The target is a serine hydrolase from Microbacterium.

Target sequence: MSPTDAGAGRSPWNDGNVETTTFAATDGFPHPALIGVTDAAETLAVQGDPHEVMPLASVTKLLTAWGAFVAIERGLIDLDEHAGPEGATVLNLLDHTSGLPMEGVEPQRVPGERRIYSNAGIDALGAHVADAAGMPFADWMLREVTLPLGMDDTDVSGRPSAGARSSIADLLIFGREVLRPTLIPAALRDIALTVSHPGLRGVVPGYGGFADCQWGLGFELKGVKSPHWLADSFPPATAGHFGALGSFLFIDRSRDLAAAFLSGVPFSDEHKRIWPPLTEEIVTRYGG

Starting binder: MDEDDMKEMQKIFDKILKIAEENYEKNKGGNSDEKFMKTFWKMAKKMEKLYDELEEEEEEEEE

All structures and binding changes here are computed predictions, not experimental observations.

Problem: Binder M37 lies against target A57 and L245, and binder A44 against target P205. What does M37E+A44V do?

Solution: It ranks far lower, with no reliable placement. Burying a charge among nonpolar groups may be costly, though either substitution could be responsible.

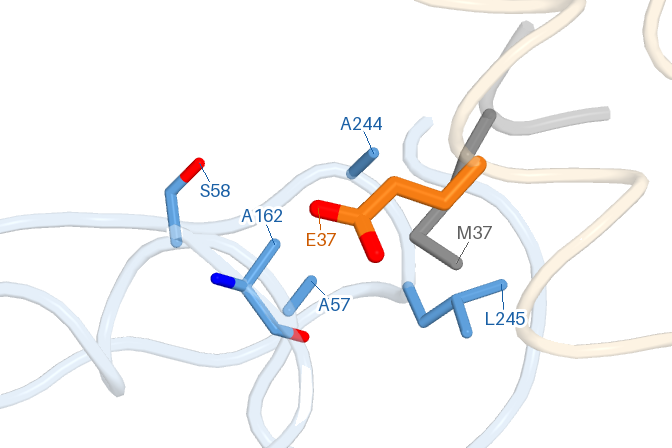
M37E near target A57 and L245, with the old side chain gray, the new one orange and target residues blue. These views use one predicted model apiece and draw its polar contacts as dashes; the text counts only contacts that most of the models share.

Problem: How does A20V+A44V fare, given that A20 has no consistent target contact and A44 meets target P205?

Solution: The model finds it much less likely to bind and cannot settle its position. Branched valines might crowd the helices, but the contacts offer no explanation.

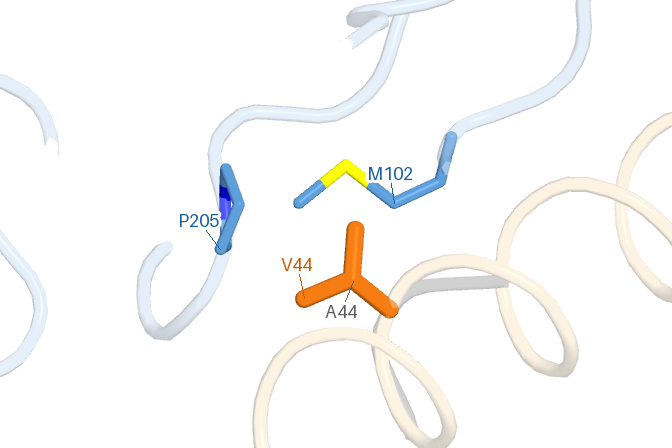
A44V beside target M102 and P205.

Problem: In the first helix, F13 rests on target G206 and Y24 on target P266. What follows from F13K+Y24A?

Solution: Predicted binding is far weaker, and the pose is uncertain. Both rings probably provide flat packing surfaces that lysine and alanine cannot.

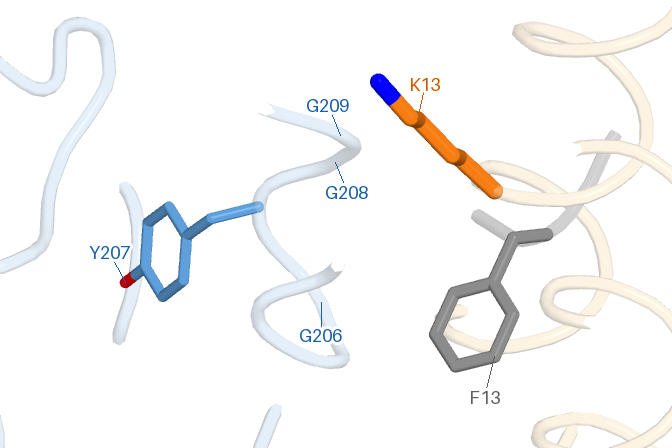
F13K overlaid on the earlier pose, near target G206 and Y207.

Problem: A44K+E48Q+Y51F alters second-helix residues touching target P205, I116/V203 and R201/V203, respectively. How does it rank?

Solution: It comes out far behind, without a dependable pose. Adding a charge beside proline, removing an acid and deleting a hydroxyl could each contribute.

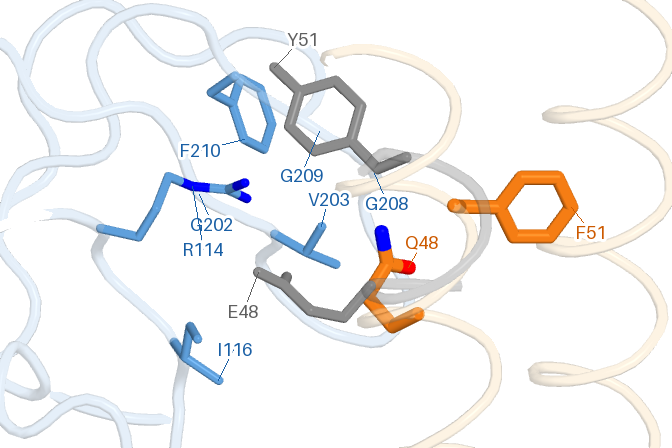
Y51F and E48Q overlaid on the earlier pose, near target I116, V203 and F210.

Problem: W41 covers target M102, E103, N119 and A162, A44 meets P205, and K45 grazes P101 through E103. What about W41A+A44V+K45A?

Solution: It ranks higher and becomes the running best. A41 retains target M102 and E103, A45 brushes M102, and V44 reaches M102 as well as P205. Since A44V also appears in two designs that rank far lower, valine may need the room freed by removing tryptophan one turn away.

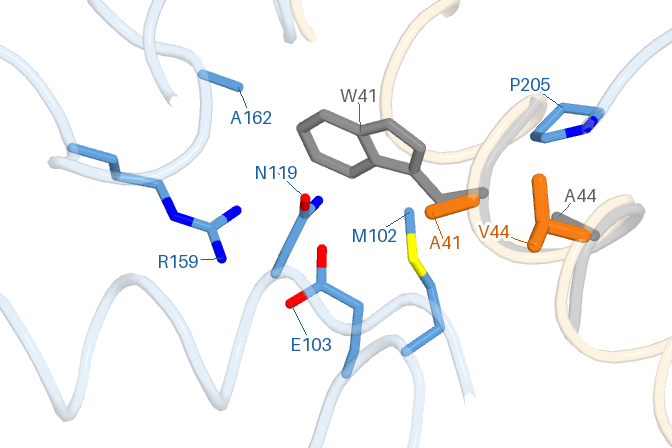
W41A and A44V near target M102, E103 and P205.

Problem: In the running best, E48 and E55 form salt bridges with target R201, and E48 also touches V203. What does E48R+E55A do?

Solution: It is predicted to diminish binding sharply, leaving no trustworthy pose. Losing both acids and placing a positive charge near arginine likely turns attraction into repulsion.

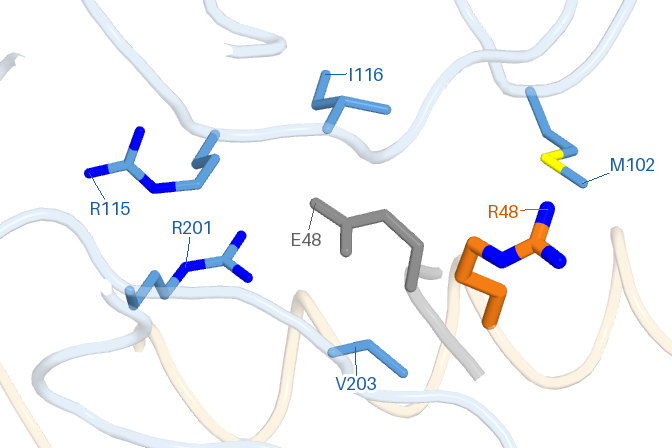
E48R overlaid on the earlier pose, near target R201 and V203.

Problem: D14 pairs with target K272, and E48 with target R201. How does D14K+E48R compare?

Solution: This design falls far behind in the prediction and cannot be placed reliably. Each reversal presumably sets positive against positive.

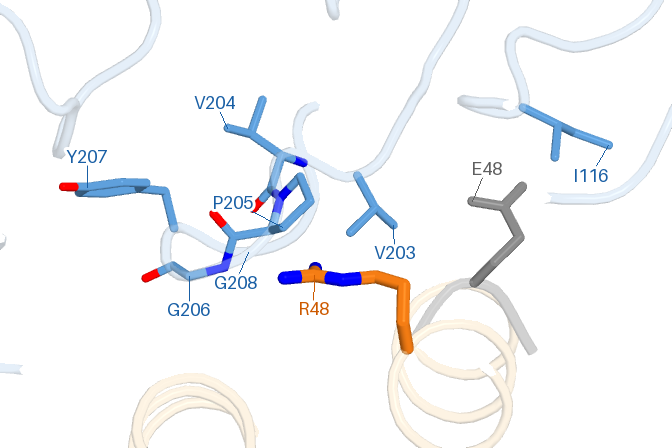
E48R overlaid on the earlier pose, near target I116 and V203.

Problem: L17 touches target F267 and S268, and E55 pairs with R201. Y51 lies along target R201 through V203, G209 and F210, hydrogen-bonding to the F210 backbone. What comes of L17F+Y51V+E55D?

Solution: Predicted binding is weaker. F17 keeps only target F267, V51 keeps only R201 and V203, and binder F40 loses F267. D55 and E48 gain salt bridges to target R114, but these and other new contacts apparently cannot offset the lost packing and hydrogen bond.

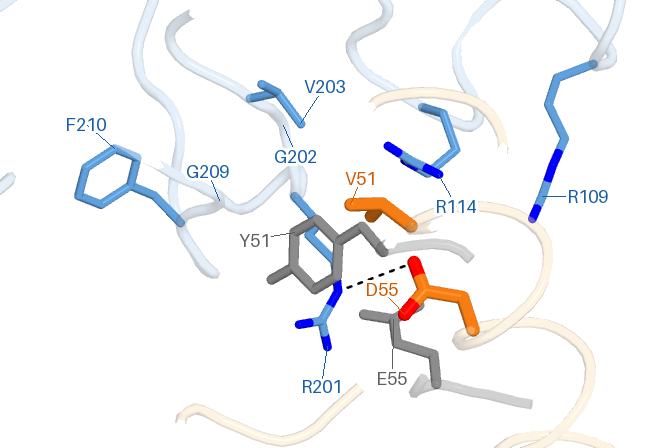
Y51V and E55D near target R114, R201 and F210.

Problem: What happens with L17K+Y51F, where L17 contacts target F267 and S268, and Y51 hydrogen-bonds to target F210?

Solution: It ranks much lower, with its position unresolved. Lysine likely suits the aromatic neighbor poorly, and phenylalanine lacks tyrosine's hydrogen-bonding hydroxyl.

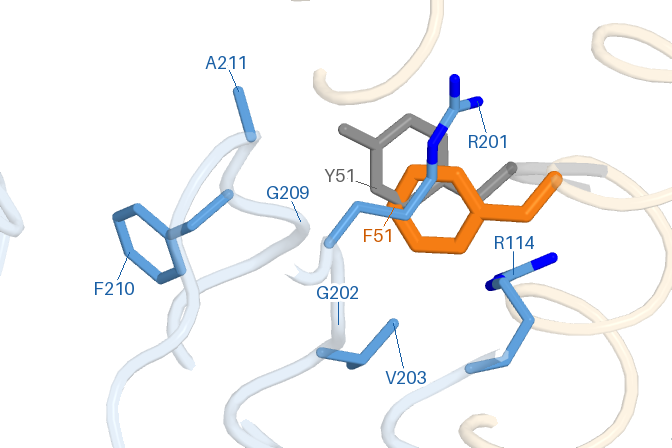
Y51F near target G209 and F210.

Problem: F40 nestles among target P205, A244 and F267, while A45 skims M102. How does F40H+A45L fare?

Solution: By the model, it is far less likely to bind. L45 packs against target P101 and M102, but H40 retains only A244, and Y51 loses its hydrogen bond. Histidine is probably too small and polar for this hydrophobic site.

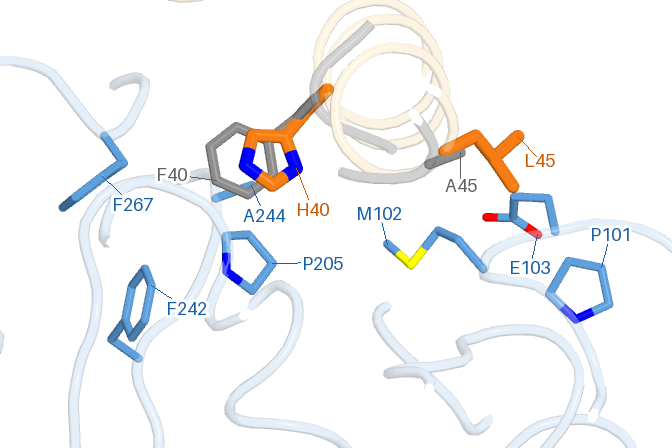
F40H and A45L near target M102, A244 and F267.

Problem: D2 has no lasting target contact, and F40 meets target P205, A244 and F267. What does D2V+F40W do?

Solution: It is predicted to boost binding and becomes the running best. W40 keeps those neighbors and adds target F242, suggesting that a larger ring fills the site better. V2 only grazes target R201, but binder E3 now pairs with it and touches F210 and A211, so either substitution may help. L17 loses its contacts.

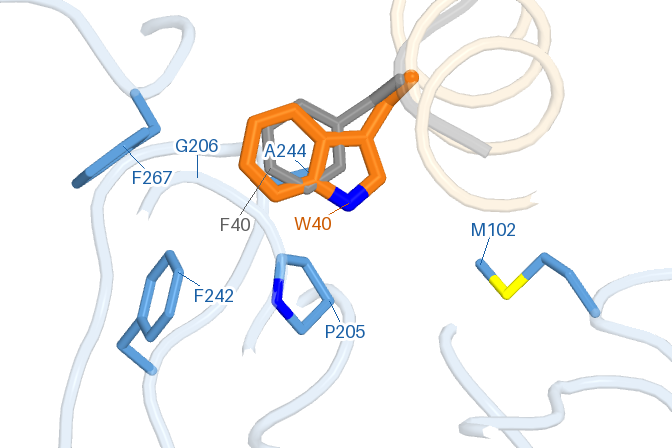
F40W among target P205, F242, A244 and F267.

Problem: Q10 hydrogen-bonds to the backbone of target G206 and G208 and lies against Y207, while A41 touches M102 and E103. How does Q10S+A41R rank?

Solution: It ranks lower. S10 keeps only the G208 bond, probably lacking the reach for more. R41 forms a salt bridge with target E103 but approaches R159, whose like charge may cancel the gain.

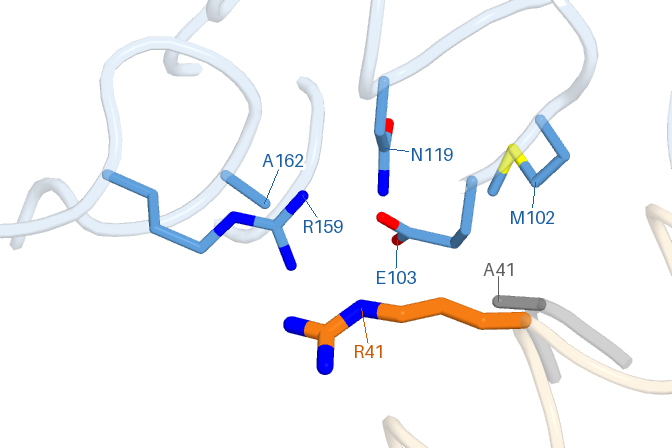
A41R near target E103 and R159.

Problem: E21 scarcely reaches target H31 and S268, whereas D52 pairs with target R109 and R114. What follows from E21V+D52A?

Solution: It comes out ahead in the prediction and becomes the running best. V21 settles against target S268 and L17 regains F267, though A52 loses the salt bridges, and M47 and E48 shed some contacts. Better first-helix packing may outweigh those losses.

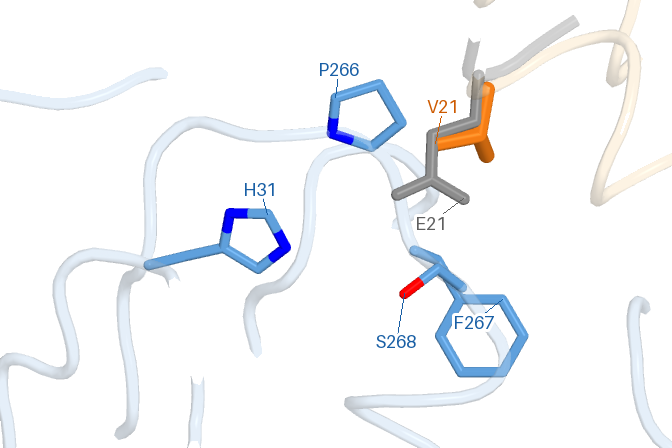
E21V near target H31 and S268.

Problem: F36 touches target A244 and P266, M37 meets A57, A244 and L245, and E48 pairs with R114 beside I116. What about F36Y+M37E+E48I?

Solution: Predicted binding is much weaker, and no clear pose emerges. As in the earlier M37E design, a charge faces a nonpolar patch, and losing the acid at 48 may add to the cost.

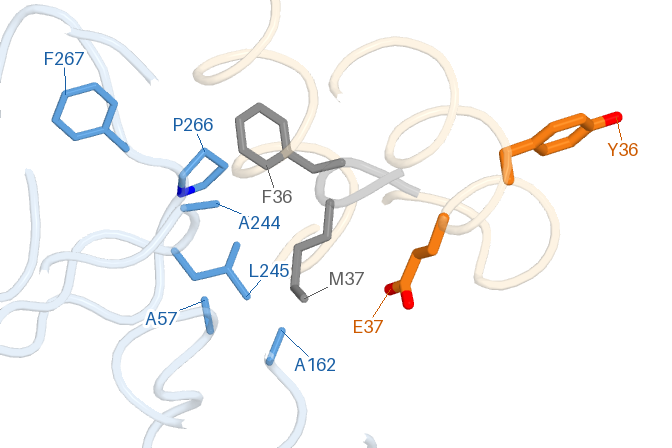
F36Y and M37E overlaid on the earlier pose, near target A244, L245 and P266.

Problem: D33 touches target L245, F36 meets A244 and P266, and Y51 packs and hydrogen-bonds at F210. How does D33R+F36Y+Y51L compare?

Solution: It comes out behind. R33 and Y36 gain backbone hydrogen bonds to target G264 and F267, respectively, but R33 nears the like-charged R165, and L51 retains only R201 and G202. Repulsion and the missing tyrosine plausibly outweigh the gains.

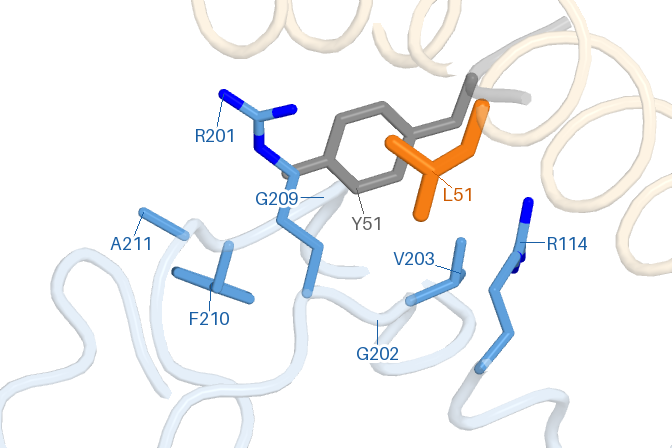
Y51L near target R201, G202 and F210.

The overall best carries D2V+E21V+F40W+W41A+A44V+K45A+D52A and ranks far above the start, with a confidently predicted interface.

Final binder: MVEDDMKEMQKIFDKILKIAVENYEKNKGGNSDEKFMKTWAKMVAKMEKLYAELEEEEEEEEE

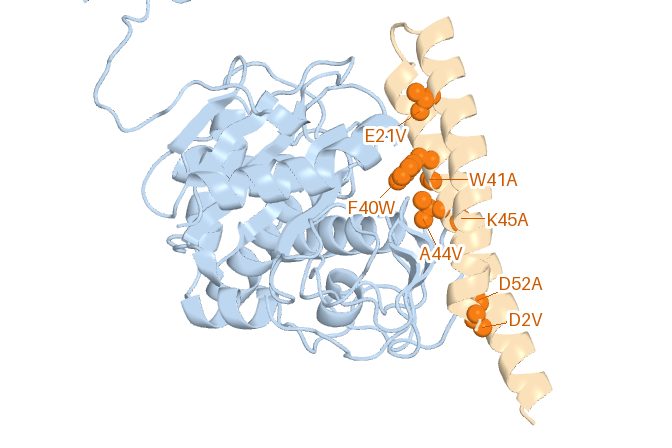
The final complex, with the target pale blue, the binder pale orange and substituted side chains as orange spheres.

Although no substitution is tested alone, the predictions favor a hydrophobic center: a large aromatic at binder 40 against target P205, F242, A244 and F267, methionine at 37, and compact nonpolar residues at 41 and 44 beside target M102. They also favor F13, L17, V21 and Y24 along the first helix.

Around that center, the model prefers Q10 and Y51 for hydrogen bonds to the target backbone, and acids at binder 3, 14, 48 and 55 facing target R201, K272 and R114. The acid at 52 appears dispensable. The predictions argue against charges on the nonpolar patches, positive side chains near target arginines or lysines, and replacing Y51.